The starting design was a 64-residue helical minibinder with no confidently predicted pose on its target, a Fis family transcriptional regulator from Caballeronia, or possibly one domain of it. All structures and binding outcomes described here were computed, and experiments might show otherwise.

Target sequence: MPVSKNRKKRASSSCATHRHKKQLYLPMSRTDVDEISLQFRLDFECIRQGRGDRRAALNMTSIALLVEFLTEAGYGGLSIELLRSVQERLSELLDHGVTTNEWKCSGTLVDELNEVVNEYDRQLRETRLQAIVAATQRLEKLIASTPDKLTSLRRICARL

Starting binder sequence: MSRREIIRTFLEAFPSSANYAQFRIVYKAELRELAEDEGLTEEEVEEIWEVFEAKLREILRRRR

Predicted complex (target, then binder):
Amino acid sequence: MPVSKNRKKRASSSCATHRHKKQLYLPMSRTDVDEISLQFRLDFECIRQGRGDRRAALNMTSIALLVEFLTEAGYGGLSIELLRSVQERLSELLDHGVTTNEWKCSGTLVDELNEVVNEYDRQLRETRLQAIVAATQRLEKLIASTPDKLTSLRRICARL
Amino acid sequence: MSRREIIRTFLEAFPSSANYAQFRIVYKAELRELAEDEGLTEEEVEEIWEVFEAKLREILRRRR
């Protein structure tokens, strides 16, 4: 089985792999990005309305880190100073939330997150899929180094 | 790596990003990269993906 079928399946797999590799060099389809964007924009709308919770805060923190990773990879226009300010405020929010179970964002953080959300939407539409995958893998590896996503995101944002 | 180990490892790589649609797109791309490295057939890839996607939807449904 491995020798003969692998050769035929490698030829068919090589053809499918070639088409898959072409897709990696292109941005995601408009339909795919619209679906992704709807989900994180709904989370942000909850935050804007003062209904943010732990889940929404963790989601925005993940997005802020992904925006930074993509920007470091050459696919972004937000200043590093803004991205660091957002991450510092998110670290403070996560610290506060763990202690008090209060997850509401300040008006300043909401304004900064609006810029981050708009940038992430733009990055998803304009950046080749390969770079999106790489940024996501980078975040997942950092989070996997600890047993708890919240603890990982707090550490990453605080530069520990 | 055996087929069983590949499936287990992939299913244990629980997504931590908050976006279901992004999970689907990113993790399918990761599965296809793994399949190229391990010599999996397209049929094997789709079988693994069906199991992963079903588990992912159930987990994310419970979190919502």
């Amino acid at each position: 089985m491995p020798v003969s079928k692998n050769r035929k399946k490698r030829a068919s797999s090589s053809c499918a792999t070639h088409r898959h590799k072409k897709q990696l060099y292109l941005p995601m389809s408009r339909t795919d990005v619209d679906e992704i964007s709807l989900q994180f924009r709904l989370d942000f709308e909850c935050i804007r309305q003062g209904r943010g919770d732990r889940r929404a805060a963790l989601n925005m923190t993940s997005i802020a880190l992904l925006v930074e990773f993509l920007t470091e990879a050459g696919y972004g226009g937000l200043s590093i100073e803004l991205l660091r300010s957002v991450q510092e405020r998110l670290s403070e929010l996560l610290d506060h939330g763990v202690t008090t179970n209060e997850w509401k964002c300040s008006g300043t953080l909401v304004d900064e997150l609006n810029e981050v959300v708009n940038e992430y939407d733009r990055q998803l539409r304009e950046t080749r899929l390969q770079a999106i995958v790489a940024a996501t893998q980078r975040l997942e590896k950092l989070i996997a180094s600890t047993p708890d996503k919240l603890t990982s995101l707090r550490r990453i944002c605080a530069r520990l | 790596m055996s087929r069983r180990e590949i499936i287990r490892t992939f299913l244990e790589a629980f997504p931590s990003s908050a976006n279901y649609a992004q999970f689907r797109i990113v993790y399918k791309a990761e599965l296809r990269e793994l399949a190229e490295d391990e010599g999996l057939t397209e049929e094997e890839v789709e079988e693994i993906w069906e199991v992963f996607e079903a588990k992912l939807r159930e987990i994310l449904r419970r979190r919502r």

Each round mutated the template, meaning the best design so far, and was compared with it.

## Round 1: position 27

The first mutation was Y to R at position 27, in the binder's second helix, where the uncertain pose left the tyrosine's contacts unknown. With arginine in place, predicted binding rose sharply, and this design became the template. R27 formed a salt bridge with target E140, a pairing of opposite charges that may have anchored the helix.

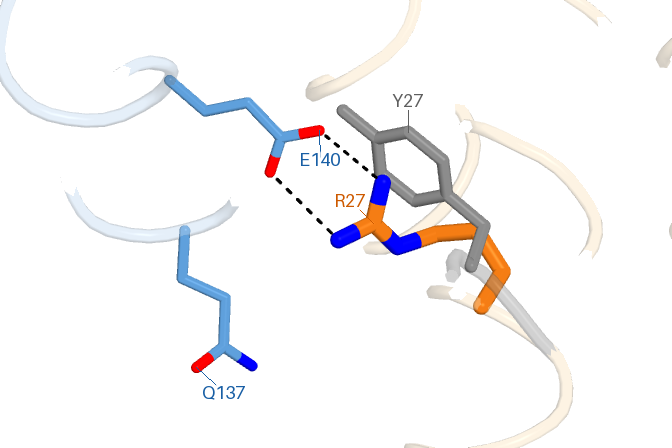
Y to R at position 27 beside target Q137 and E140, with the old side chain gray, the new one orange and target residues blue. Dashes in these pictures mark polar contacts in a single prediction; the discussion ignores those that don't recur across predictions.

## Round 2: position 20

Y to P at position 20 replaced a residue whose backbone hydrogen-bonded to target Q39. The mutation was expected to weaken binding greatly. Proline only grazed Q39, the pose shifted, and binder S16 and S17 lost their contacts with target E140, I143 and K149. Proline cannot donate a backbone hydrogen bond, although losing the tyrosine ring may have mattered as much.

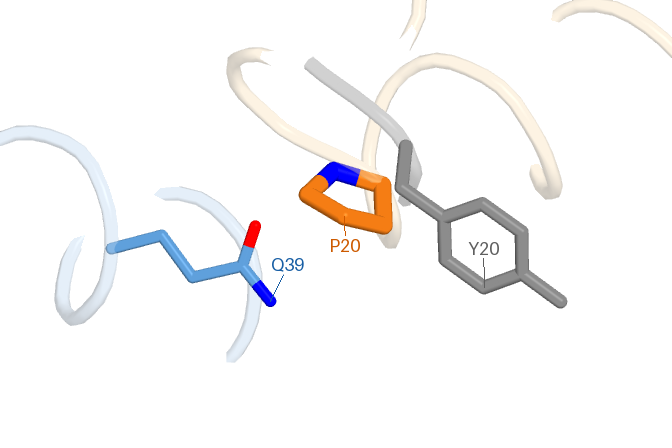
Y to P at position 20, with target Q39.

## Round 3: position 22

Q to F at position 22 changed a side chain that lay against target I36 and hydrogen-bonded to Y120 and T136. The variant was likely a far looser binder than the template. The ring reached target M28, I36, L66 and I132, but the pose moved and both bonds vanished. Added hydrophobic contact apparently could not replace them.

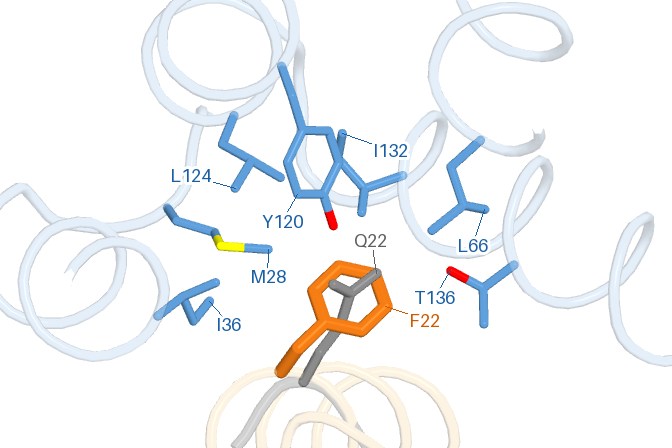
Q to F at position 22, with target I36, L66, Y120 and T136.

## Round 4: positions 25 and 28

I to V at position 25 accompanied K to R at position 28. The isoleucine rested on target M28, D32 and I36, while the lysine had no lasting contact. The variant likely ranked below the template. R28 also found no partner, the shorter valine no longer reached I36, and binder S16 and S17 lost their contacts. Reduced packing was a plausible cause, though neither mutation was tested alone.

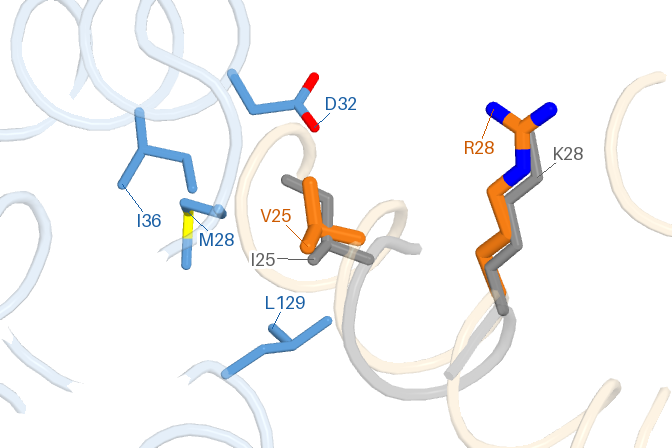
I to V at position 25 and K to R at position 28, with target M28, D32 and I36.

## Round 5: positions 20 and 32

Y to P at position 20 was paired with R to E at position 32. The tyrosine's backbone had bonded to target Q39, and the arginine to target Q23. The modelled grip was far looser than before. Both hydrogen bonds disappeared, and E32 lay against target H20. Proline alone had been very costly, so the glutamate's share was unclear.

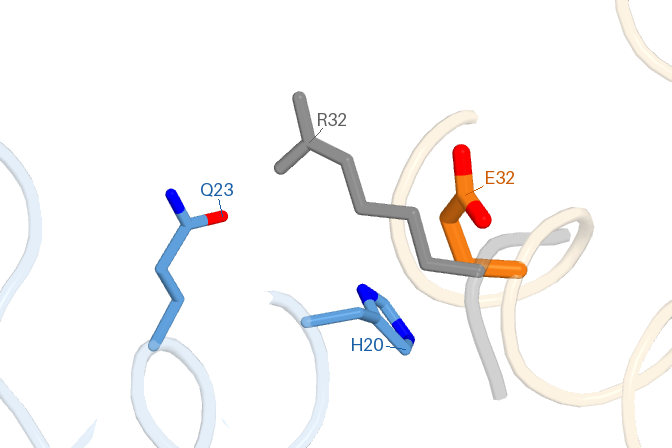
R to E at position 32, with target H20 and Q23.

## Round 6: position 19

N to I at position 19 altered a loop residue that touched target I36 and Q39 and hydrogen-bonded to the backbone of I36. Predicted binding fell steeply. In a shifted pose, isoleucine merely brushed target N59, S62 and L139. Its branched, nonpolar side chain could not supply the bond that probably held this loop in place.

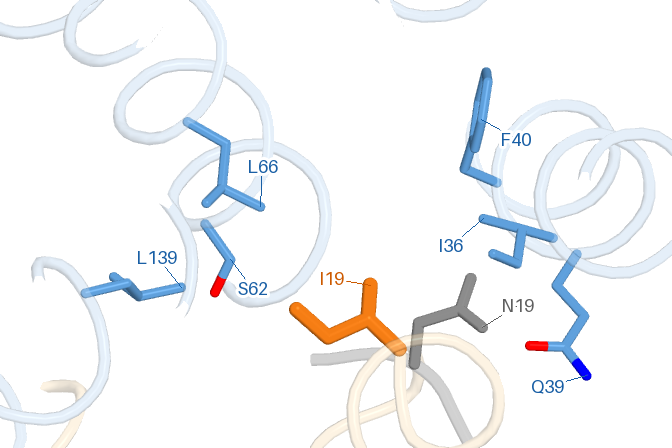
N to I at position 19, with target I36, Q39, S62 and L139.

## Round 7: positions 29 and 36

A to V at position 29 came with E to D at position 36. The alanine scarcely reached target L24, L129 and V133, and the glutamate lay against T17 and K21. The pair was expected to improve binding, and both were carried into the new template. Valine settled against all three hydrophobic residues, and aspartate hydrogen-bonded to target T17, although binder D37 lost its salt bridge to K21. Fuller packing, the new bond or both could have explained the gain.

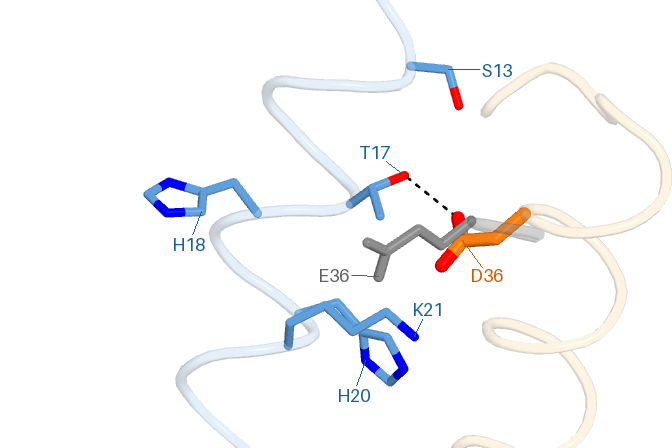
E to D at position 36, with target T17, H20 and K21.

## Round 8: position 32

R to E at position 32 was next tried alone, the arginine now resting on target H20. The variant was likely much looser than the template. Glutamate still touched H20, but the pose shifted, separating binder S16 from target E140 and I143, and binder A18 from N59. The arginine's length or charge may have helped orient the helix.

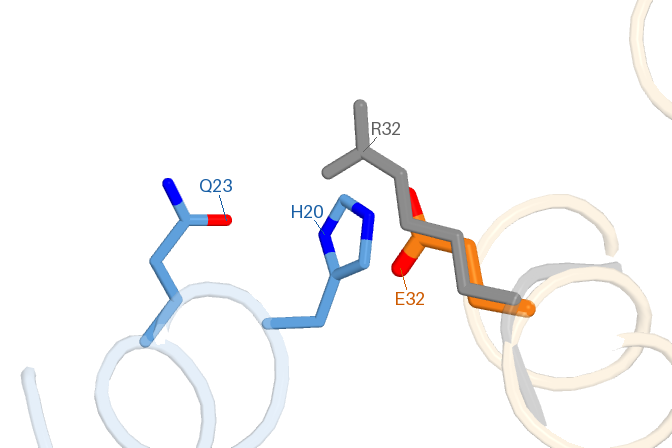
R to E at position 32, with target H20 and Q23.

## Round 9: positions 32 and 42

R to A at position 32 was combined with E to G at position 42, in the third helix. The arginine contacted target H20, and the glutamate only skimmed A16. This design likely ranked below the template. Alanine kept the H20 contact, glycine had no stable partner, and the pose moved. This again suggested a role for arginine, but glycine might also have loosened its own helix.

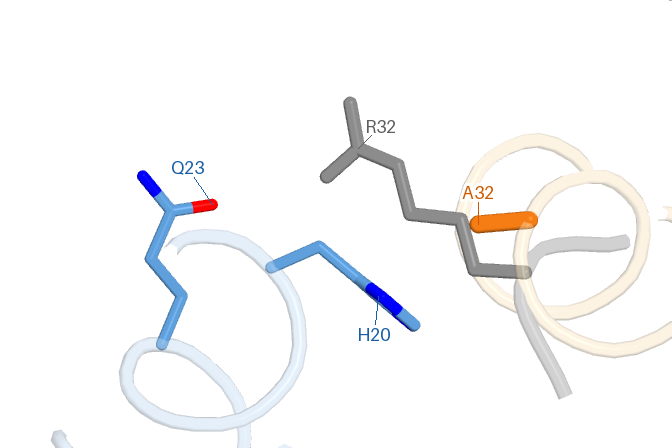
R to A at position 32, with target H20 and Q23.

## Round 10: positions 17 and 36

S to T at position 17 accompanied D to G at position 36. The serine's backbone had hydrogen-bonded to target K149, and the aspartate to target T17. The predicted grip was looser than before. The new threonine bonded to target E140 instead, while glycine hardly reached the target. Either lost bond could have contributed.

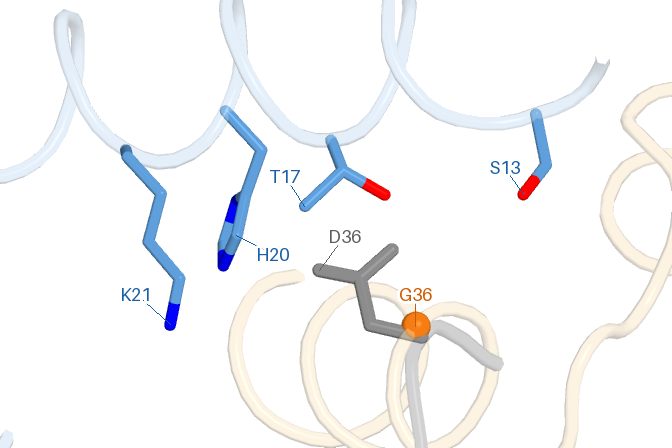
D to G at position 36, with target S13, T17, H20 and K21.

## Round 11: position 29

V to Y at position 29 changed the residue seated on target L24, L129 and V133. With tyrosine in place, computed binding dropped sharply. The ring contacted target H20, L24 and V133 but not L129, and binder D36 lost its bond to target T17. Tyrosine was probably too bulky for this hydrophobic patch.

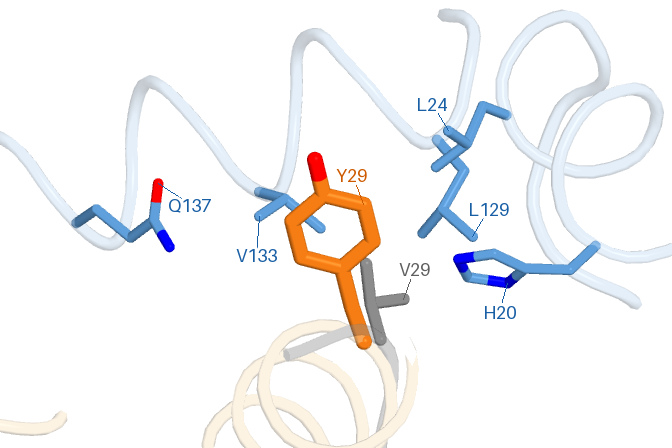
V to Y at position 29, with target H20, L24, L129 and V133.

## Round 12: position 23

F to W at position 23 enlarged a residue that only grazed target E140. The mutation was expected to weaken binding substantially. Tryptophan made equally little contact, while binder S16 left target E140 and binder I25 left I36. The ring's own contacts did not explain the result, so the effect may have been indirect.

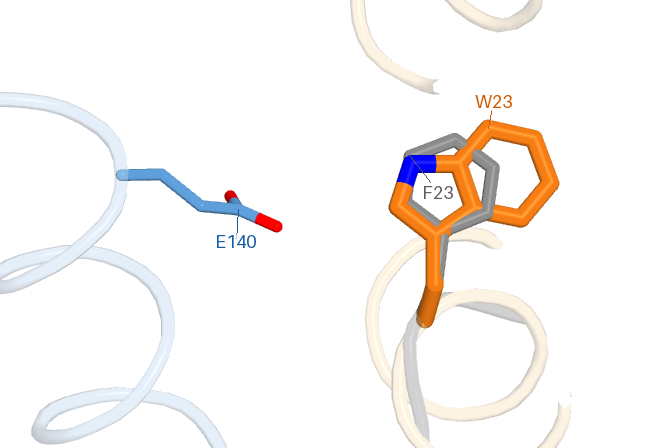
F to W at position 23, with target E140.

## Round 13: position 20

Y to Q at position 20 revisited the residue bonded through its backbone to target Q39. The variant was likely far looser than the template. It adopted a different pose, in which glutamine had no consistent contact. Since glutamine retains a backbone amide hydrogen, the tyrosine side chain itself seemed important, perhaps in positioning the start of the helix.

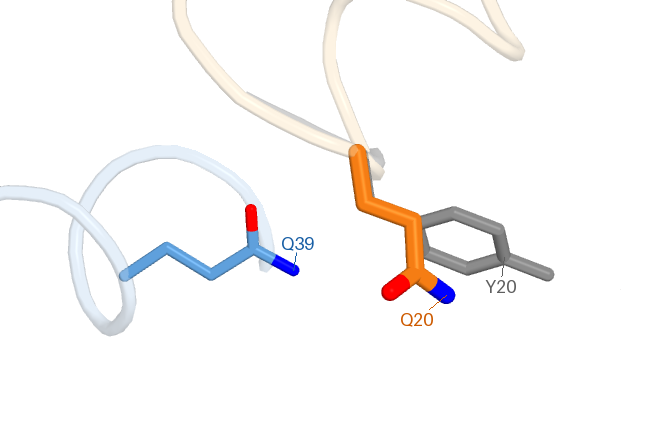
Y to Q at position 20, with target Q39.

## Round 14: positions 30 and 33

E to Q at position 30 came with E to V at position 33. Binder E30 hydrogen-bonded to target Q137 while lying near the like-charged E140, and binder E33 brushed H20 and L24. The design likely ranked far below the template. Glutamine touched Q137 without bonding, valine had no lasting contact, and binder S16 and S17 lost theirs. Any relief of repulsion was apparently outweighed, though the two mutations could not be separated.

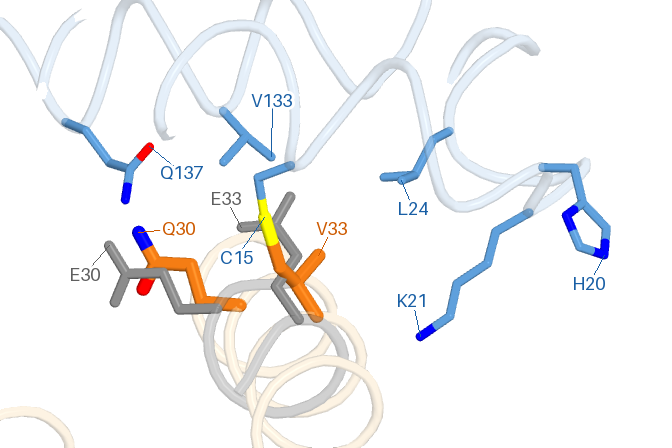
E to Q at position 30 and E to V at position 33, with target H20, L24 and Q137.

## Round 15: positions 20 and 22

Y to M at position 20 and Q to L at position 22 replaced the residues bonded to target Q39 and to Y120 and T136, respectively. The modelled grip was much looser than before. Methionine barely reached Q39, and leucine kept only the contact with I36. The lost hydrogen bonds were a likely cause, consistent with earlier rounds at both positions.

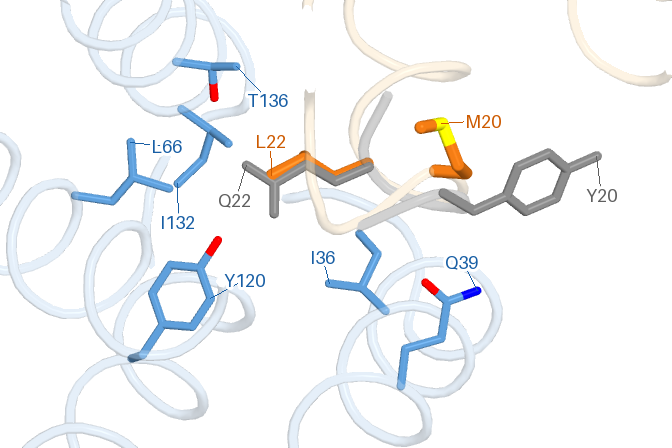
Y to M at position 20 and Q to L at position 22, with target I36, Q39, Y120 and T136.

## Round 16: position 26

V to A at position 26 shortened a side chain lying against target V133 and T136. Predicted binding fell sharply. Alanine still touched both, but binder S16 moved from target E140 and I143 to K149, and binder S17 lost its bond there. Valine's extra bulk probably kept the helix properly seated.

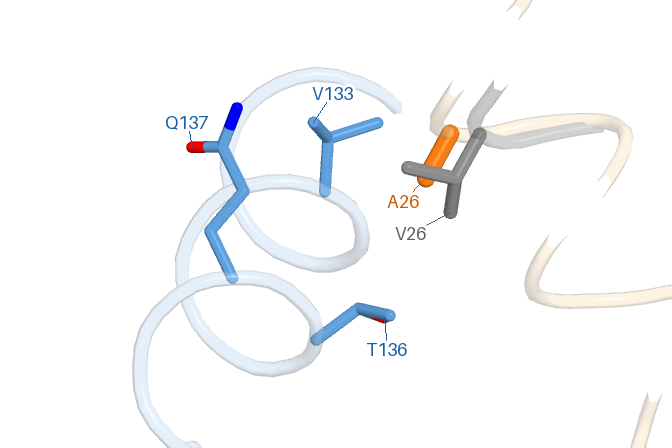
V to A at position 26, with target V133, T136 and Q137.

## The resulting design

The best design came from round 7 and carried R27, V29 and D36. It had a confidently modelled interface and was predicted to bind far better than the starting design.

Final binder sequence: MSRREIIRTFLEAFPSSANYAQFRIVRKVELRELADDEGLTEEEVEEIWEVFEAKLREILRRRR

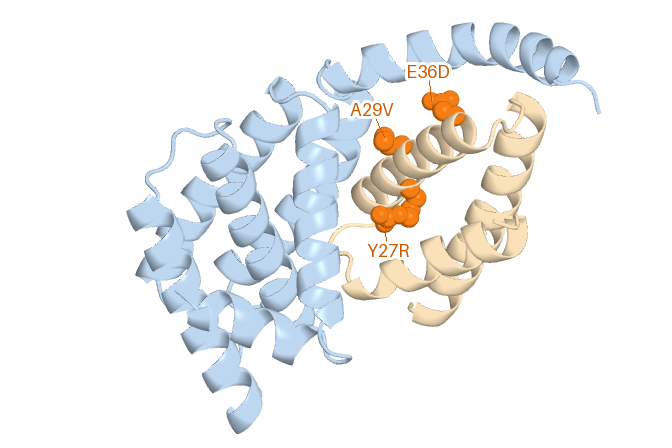
The final complex, with the target pale blue, the binder pale orange and side chains that differ from the start as orange spheres.

Against this target, the predictions favored an interface carried by the binder's second helix and the loop before it. Its hydrophobic center suited medium-sized, branched side chains: I25 against target M28 and I36, V26 against V133 and T136, and V29 against L24, L129 and V133. Around these, the favored polar partners were R27 for target E140, Q22 for Y120 and T136, and N19 for the backbone of I36. Binder E30 and D36, bonded to target Q137 and T17, were supported only by paired mutations.

The predictions also favored keeping binder Y20, F23 and R32, along with the contacts of S16 and S17, which many lower-ranked variants lost. They argued against nonpolar replacements at positions 19 and 22, larger rings at 23 and 29, a smaller side chain at 26, and a negative charge at 32.